The target was a fibronectin type-III domain-containing protein from Percomorphaceae.

Target sequence: DSGGHKTYFYYSIVMDPIENVKPKDSTTMIVEFTPSTGASEYIVRVQNNDGFFREDTVLMSPAEIENLTPFTSYSFSIMAVNSGGRSQPSLSVTGKTGTVMQ

Starting antibody Fv, numbered sequentially along each chain: VH: QVQLKESGPGLVAPSQSLSITCTVSGLSLLTGPFNWVRQPPGKGLEWLGMIFTDDDKYYNSTLKSRLSISKDNSKSQIFLKMNSLQTIDDARYYCVRPMSGISAFHYWGQGTLVTVSA VL: QAVVTQESALTTSPGETVTLTCRSSTGAVTTSNNVNWVQEKPDHLFTGLIGATSKRVPGVPARFSGSLIGDKAALTITGAQTEDEAIYFCALQINKQIVFGGGTKLTVL

Folding the sequences together gives this model.
Amino acid sequence: DSGGHKTYFYYSIVMDPIENVKPKDSTTMIVEFTPSTGASEYIVRVQNNDGFFREDTVLMSPAEIENLTPFTSYSFSIMAVNSGGRSQPSLSVTGKTGTVMQ
Amino acid sequence: QVQLKESGPGLVAPSQSLSITCTVSGLSLLTGPFNWVRQPPGKGLEWLGMIFTDDDKYYNSTLKSRLSISKDNSKSQIFLKMNSLQTIDDARYYCVRPMSGISAFHYWGQGTLVTVSA
Amino acid sequence: QAVVTQESALTTSPGETVTLTCRSSTGAVTTSNNVNWVQEKPDHLFTGLIGATSKRVPGVPARFSGSLIGDKAALTITGAQTEDEAIYFCALQINKQIVFGGGTKLTVL
């Protein structure tokens, strides 16, 4: 809490870069980011080269992004949200899910 | 308690434009994407397009030249505009919000019927 | 131009297991297609059942399951009930679009 809080104003603010993306397992990626002061939640955009796309709502870092395809590269960007606005999305970062171990 | 409600003109003359508003309550437009879907009478579902939280948009490629999706976050409203309507555009039009994490089409409006009078 | 194909109609009986399928003209269906299943009941009542290929929406009965079988997506109803009589649509993400199948009318006698 930095004081001087505003209910909106974030669409001109660019979310800081994602710090790290790494596999938790074959279907889940961990997204580590620095929380934005005043955000109530975050939106993670997930895409791959095969046309997969979705947005996930997460509350805190680290975020677990589930239900992904094994051994597959995804790009991630993140946006902070509060009751009055949203930030510009971060730069995208690429990470790859793990393999299925037999 | 999430509710989506579509409001449209009902009857549209051929070659005119359609404007439909989806009014959302129970959740913020800033927390996830919204889709537009239509169903012609007696037929299946057709996806029209979507708008992401950051206002990025994807459109059905066969309809893209006639479609515009927008939203007003402060009014909790999502808008569909479609130009150059013909009778093939007769349908019930729905706004749909997917569920976070699994993308299931969980939240549906009741739909609004649009008829293009010939 | 992708086409998604489903059986037009299937008939089952209460207590039976029935599987509905969903095929893509662009190739084998994979988890990257982010398969959705939606149920339509009379008077335009739509209910999302499954997202992310196999993940049930909370509150959807456990008898509904989504999977990939061969090159197709599948919705299996294990122990069908009379209230499961409905039209079922699948939807696939293909090339930054969502493509619905034609729908399967399931009759439960």

All structures were computer models, and every effect on binding was predicted from them rather than measured.

## Candidate 1

The edits were heavy p.Gly32Ser + p.Tyr58Asp. Gly32 in CDR-H1 had grazed target Glu55, while Tyr58 in CDR-H2 had hydrogen-bonded to target Gln47 and rested against target Phe53. Against the template, initially the starting design, the pair was predicted to make a far poorer binder. No reliable pose emerged. Aspartate probably made a poor neighbour for a phenyl ring, though the serine could also have contributed.

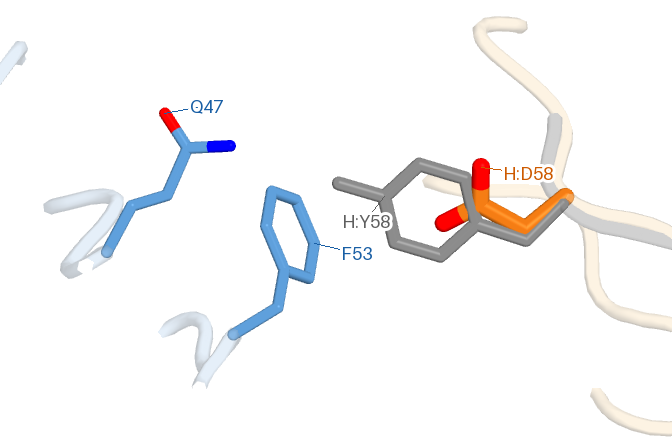
Heavy p.Tyr58Asp near target Gln47 and Phe53, with the old side chain gray, the new one orange and target residues blue. Dashes in these pictures mark polar contacts in a single prediction; the text goes by what most predictions agree on, which may be fewer bonds.

## Candidate 2

Next came heavy p.Pro33Lys + light p.Ile98Phe. Pro33 had brushed target Glu55, and Ile98 in CDR-L3 had leaned on target Phe53. The effect on binding was a probable severe impairment. The complex could not be placed confidently. Lysine may have been repelled by target Arg54, or the larger phenylalanine may have crowded target Phe53.

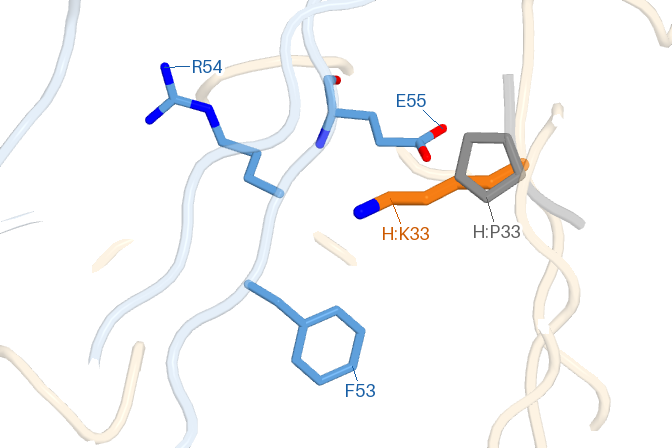
Heavy p.Pro33Lys beside target Phe53, Arg54 and Glu55.

## Candidate 3

This candidate carried heavy p.Phe52Tyr + p.Tyr58Asp. Heavy Phe52 in CDR-H2 had nestled against target Arg45, Phe53 and Glu55, and Tyr58 had met target Gln47 and Phe53. With these edits, the modelled interaction was badly undermined, and the pose was uncertain. An added hydroxyl can be costly to bury, but Asp58 had already appeared in one large loss, so the tyrosine could not be singled out.

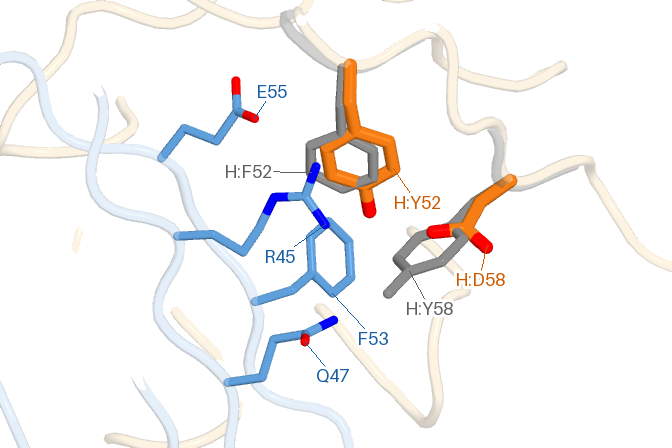
Heavy p.Phe52Tyr + p.Tyr58Asp laid onto the earlier pose, with target Arg45, Gln47, Phe53 and Glu55.

## Candidate 4

Heavy p.Phe52Asn + light p.Ile98Val shrank two side chains that had touched target Phe53, the first also reaching target Arg45 and Glu55. The model estimated that the edits greatly diminished binding. It found no trustworthy pose. Both replacements offered less nonpolar surface, which plausibly left target Phe53 poorly covered.

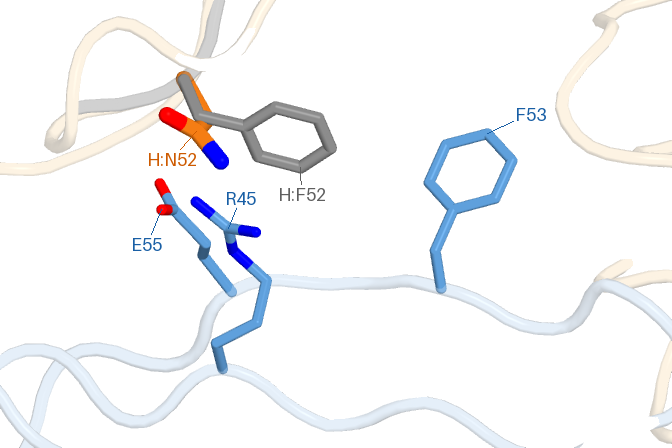
Heavy p.Phe52Asn laid onto the earlier pose, with target Arg45, Phe53 and Glu55.

## Candidate 5

In heavy p.Phe52Trp + light p.Lys96Val, the ring between target Arg45, Phe53 and Glu55 grew, and a lysine that had skimmed target Gly51 and Phe53 was replaced. Relative to the template, this was predicted to be a much poorer binder, without a dependable pose. Larger, smaller and hydroxylated residues at heavy 52 had all accompanied losses, suggesting a close fit for phenylalanine, although none was tested alone.

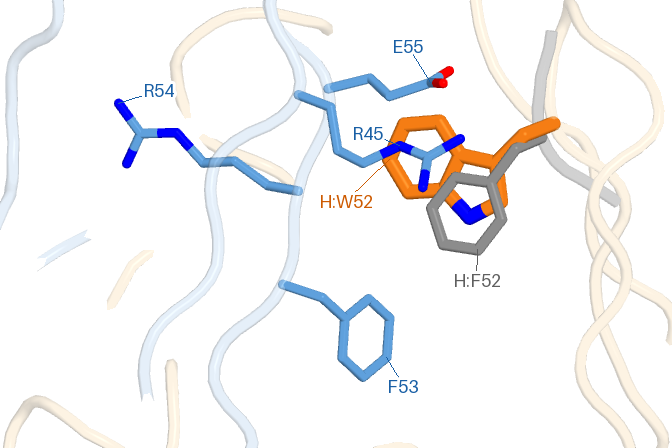
Heavy p.Phe52Trp laid onto the earlier pose, with target Arg45, Phe53, Arg54 and Glu55.

## Candidate 6

Heavy p.Asp55Glu + p.Tyr58Leu both lay in CDR-H2. Asp55 had formed a salt bridge with target Arg86, and Tyr58 had contacted target Gln47 and Phe53. For binding, the result was a probable improvement, and this became the template.

Leu58 kept the packing on target Phe53 but gave up the hydrogen bond. Heavy Glu55 only grazed target Tyr11 and Arg86, and heavy Thr53 stopped packing against target Glu55. These contacts did not explain the gain, but comparison with aspartate suggested that nonpolar surface mattered more than hydrogen bonding at heavy 58.

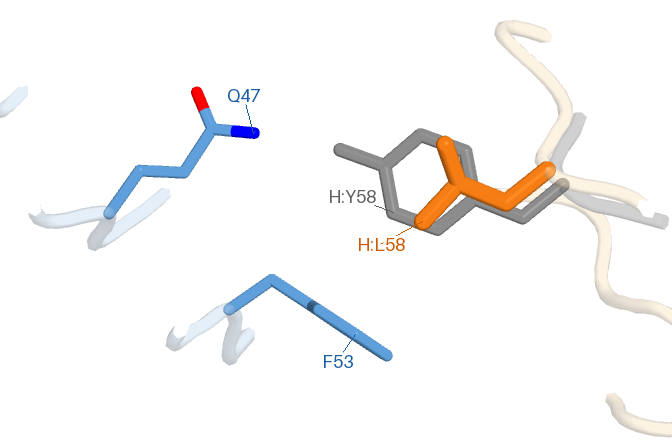
Heavy p.Tyr58Leu near target Gln47 and Phe53.

## Candidate 7

The edits were light p.Ser32Lys + p.Lys96Asn. Ser32 in CDR-L1 had hydrogen-bonded to target Asn48 and Thr69, while Lys96 had only brushed target Gly51 and Phe53. The predicted interaction was reinforced, and both edits entered the template.

Lys32 made a salt bridge with target Asp50, lay along target Asp50, Thr69 and Thr72, and kept a backbone hydrogen bond to Thr69. Asn96 bonded backbone to backbone with target Gly51. Lysine's long stem and positive tip seemed well suited to this patch, though either edit could have helped.

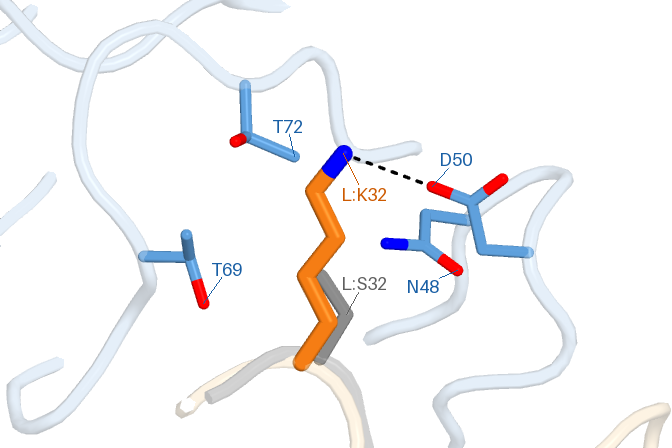
Light p.Ser32Lys among target Asn48, Asp50, Thr69 and Thr72.

## Candidate 8

This candidate combined heavy p.Glu55Asp + light p.Thr31Asn. Heavy Glu55 had made slight contact with target Arg86, and light Thr31 had hydrogen-bonded to target Thr69. The model estimated that binding fell sharply. Asp55 recovered its salt bridge with target Arg86, while Asn31 touched target Thr69 without the hydrogen bond. Losing that bond may have been costly, or glutamate may have mattered in ways the contacts did not show.

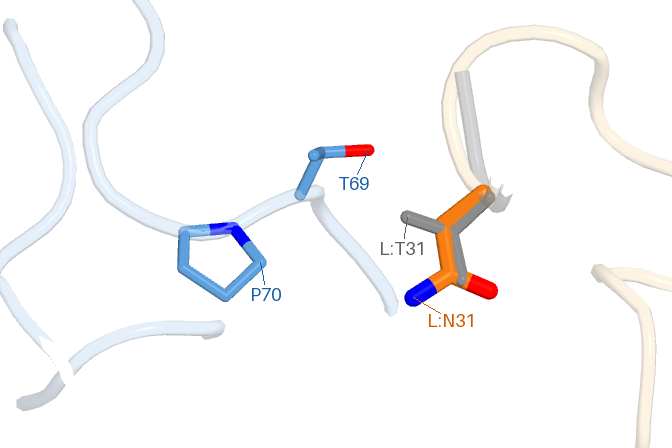
Light p.Thr31Asn beside target Thr69 and Pro70.

## Candidate 9

Heavy p.Ser100Val + light p.Lys55Met replaced a CDR-H3 serine that had hydrogen-bonded to the backbone of target Thr57 and a CDR-L2 lysine resting on target Asn67. Against the template, they were predicted to leave a far poorer binder.

Met55 kept its contact, but Val100 merely skimmed target Glu55, Asp56 and Thr57. Heavy Thr31 lost target Glu41, and heavy Gly101 lost its backbone bond to target Asn67. Valine, with no hydroxyl to offer the target strand, was the likelier cause.

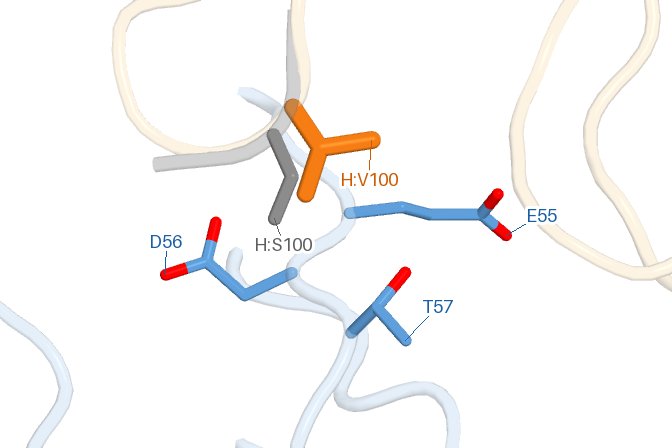
Heavy p.Ser100Val near target Glu55, Asp56 and Thr57.

## Candidate 10

Next came heavy p.Thr31Val + light p.Lys55Thr. Heavy Thr31 had touched target Glu41 and bonded through its backbone to target Thr57, and Lys55 had rested on target Asn67. The predicted effect was a probable wash, so the template stayed.

Val31 settled on target Ile43 and Val81, and light Thr55 hydrogen-bonded to target Asn67. Heavy Leu29 picked up target Gly85, while heavy Leu30 left target Val81, Gly85 and Arg86. CDR-H1 appeared to trade one set of contacts for a comparable one.

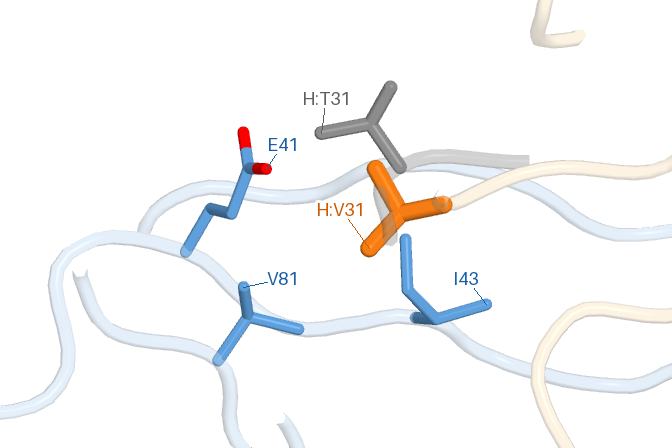
Heavy p.Thr31Val with target Glu41, Ile43 and Val81.

## Candidate 11

The edits were heavy p.Asp56Glu + p.Ser103Leu. Heavy Asp56 had formed a salt bridge with target Arg45, and Ser103 in CDR-H3 had grazed target Arg54. The computed interaction was strongly undermined. Glu56 kept the bridge and Leu103 pressed against target Arg54, but heavy Pro33 lost its packing on target Glu55, as did light Asn34 on target Phe52. The extra bulk may have displaced these neighbours.

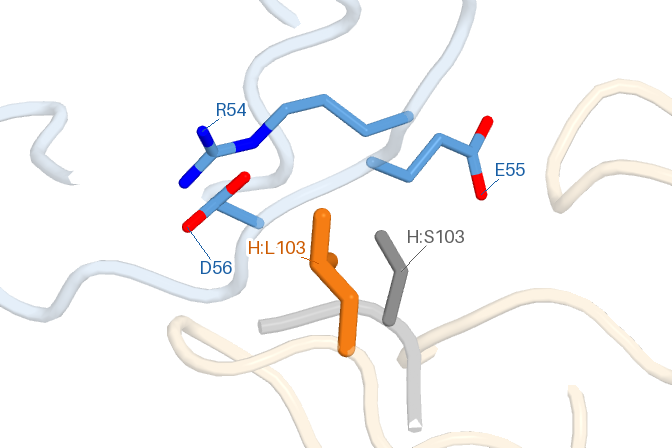
Heavy p.Ser103Leu beside target Arg54, Glu55 and Asp56.

## Candidate 12

This candidate carried heavy p.Asp54Asn + light p.Asn95Asp. Asp54, close to the like charge of target Glu55, had paired with target Arg45, touched target Met79 and Pro89, and made a backbone bond to target Arg86. Asn95 had brushed target Asp50 and Gly51. The model estimated much weaker binding and gave no reliable pose. Neutralising Asp54 presumably cost more in attraction than it relieved in repulsion, and light Asp95 may have been repelled by target Asp50.

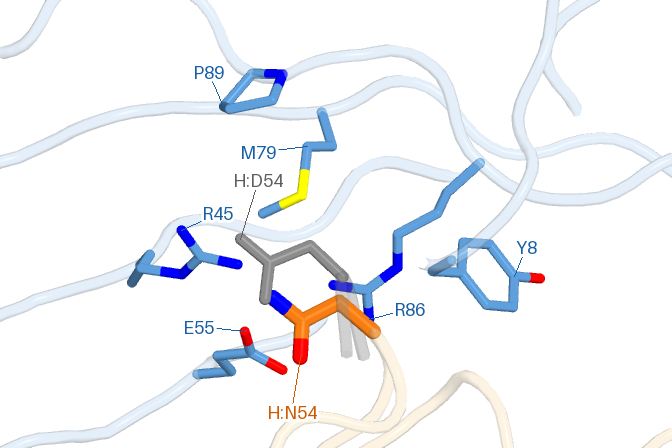
Heavy p.Asp54Asn near target Arg45, Glu55, Met79, Arg86 and Pro89.

## Candidate 13

Heavy p.Glu55Gly + light p.Lys32Ser removed a slight contact with target Arg86 and the lysine spanning target Asp50, Thr69 and Thr72. Compared with the template, the prediction was a much poorer binder.

Gly55 made no lasting contact, and Ser32 bonded only to target Thr69. Heavy Thr53 regained packing on target Glu55 but lost target Met79, while heavy Pro33 left target Glu55 and heavy Asp54 left target Pro89. The missing Asp50 salt bridge probably hurt, and glycine may have loosened CDR-H2.

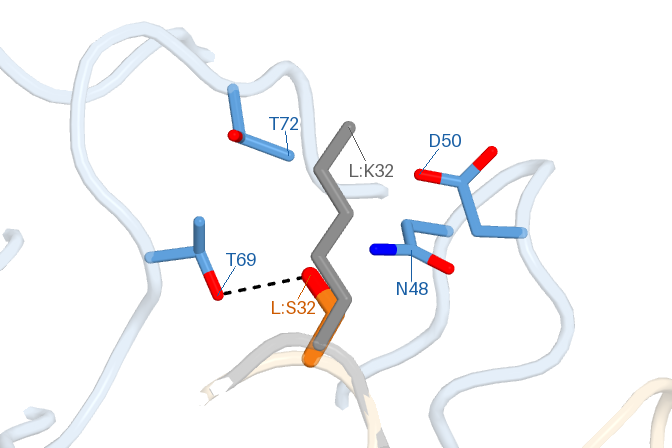
Light p.Lys32Ser among target Asn48, Asp50, Thr69 and Thr72.

## Candidate 14

Heavy p.Phe52Gln + light p.Lys32Ile replaced the ring against target Arg45, Phe53 and Glu55 and the lysine paired with target Asp50. The effect on binding was a probable major impairment, with no convincing pose. Glutamine lacked the flat aromatic face and isoleucine lacked the charge, and either loss might have sufficed.

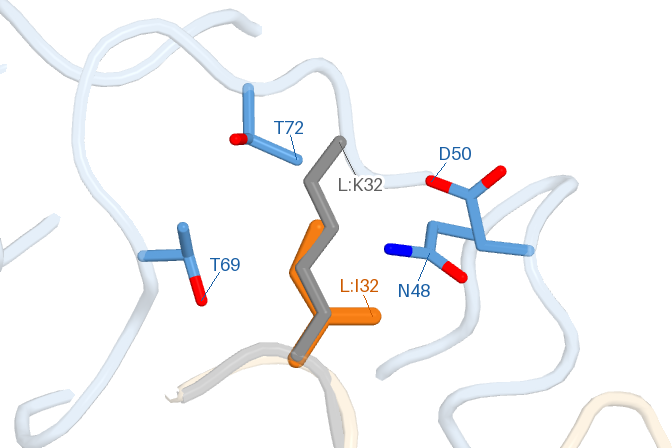
Light p.Lys32Ile laid onto the earlier pose, with target Asn48, Asp50, Thr69 and Thr72.

## Candidate 15

The edits were heavy p.Pro33Ile + p.Met50Leu. Pro33 had rested on target Glu55, and Met50 in CDR-H2 on target Phe53. With both changed, the predicted interaction was reinforced, and the edits were kept.

Ile33 reached target Arg54 as well as Glu55, and Leu50 stayed on target Phe53. Heavy Leu29 and Thr31 took up target Gly85, Ile43 and Val81 as heavy Leu30 withdrew. A similar shift had brought no predicted gain in candidate 10, so local packing seemed the likelier reason. Unlike lysine, isoleucine could cover the arginine's stem without adding positive charge, though Leu50 may also have helped.

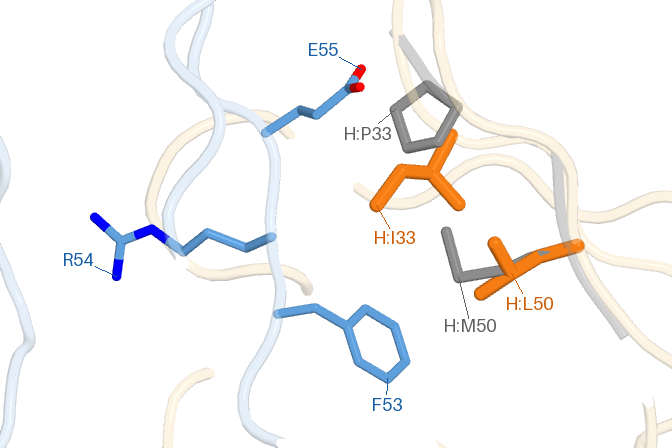
Heavy p.Pro33Ile + p.Met50Leu against target Phe53, Arg54 and Glu55.

## What the predictions favored

Candidate 15 was the best overall, with a confidently modelled interface and far better predicted binding than the start. It carried heavy p.Pro33Ile + p.Met50Leu + p.Asp55Glu + p.Tyr58Leu and light p.Ser32Lys + p.Lys96Asn.

Its sequence: VH: QVQLKESGPGLVAPSQSLSITCTVSGLSLLTGIFNWVRQPPGKGLEWLGLIFTDEDKLYNSTLKSRLSISKDNSKSQIFLKMNSLQTIDDARYYCVRPMSGISAFHYWGQGTLVTVSA VL: QAVVTQESALTTSPGETVTLTCRSSTGAVTTKNNVNWVQEKPDHLFTGLIGATSKRVPGVPARFSGSLIGDKAALTITGAQTEDEAIYFCALQINNQIVFGGGTKLTVL

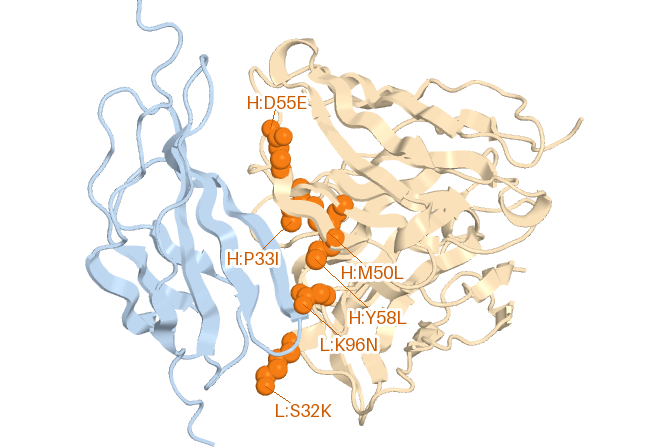
The whole final complex, with the target pale blue, the binder pale orange and side chains differing from the start as orange spheres.

Because edits always came in pairs, individual preferences remained inferences. The predictions favored a snug, largely nonpolar enclosure around target Phe53, made of heavy Leu50, Phe52 and Leu58 with light Ile98 and Gln93. Beside it, heavy Ile33 covered target Arg54 and Glu55.

They also favored complementary charges: heavy Asp54 for target Arg45, light Lys32 for target Asp50, and heavy Glu55, which formed a salt bridge with target Arg86 in the final model. Small hydroxyl side chains suited heavy 100, facing the backbone of target Thr57, and light 31, facing target Thr69.

The changes to avoid, judging by the predicted losses, were replacing heavy Phe52, resizing light Ile98, removing those charges or hydroxyls, adding bulk at heavy 56 and 103 together, and placing lysine at heavy 33 or aspartate at heavy 58 or light 95.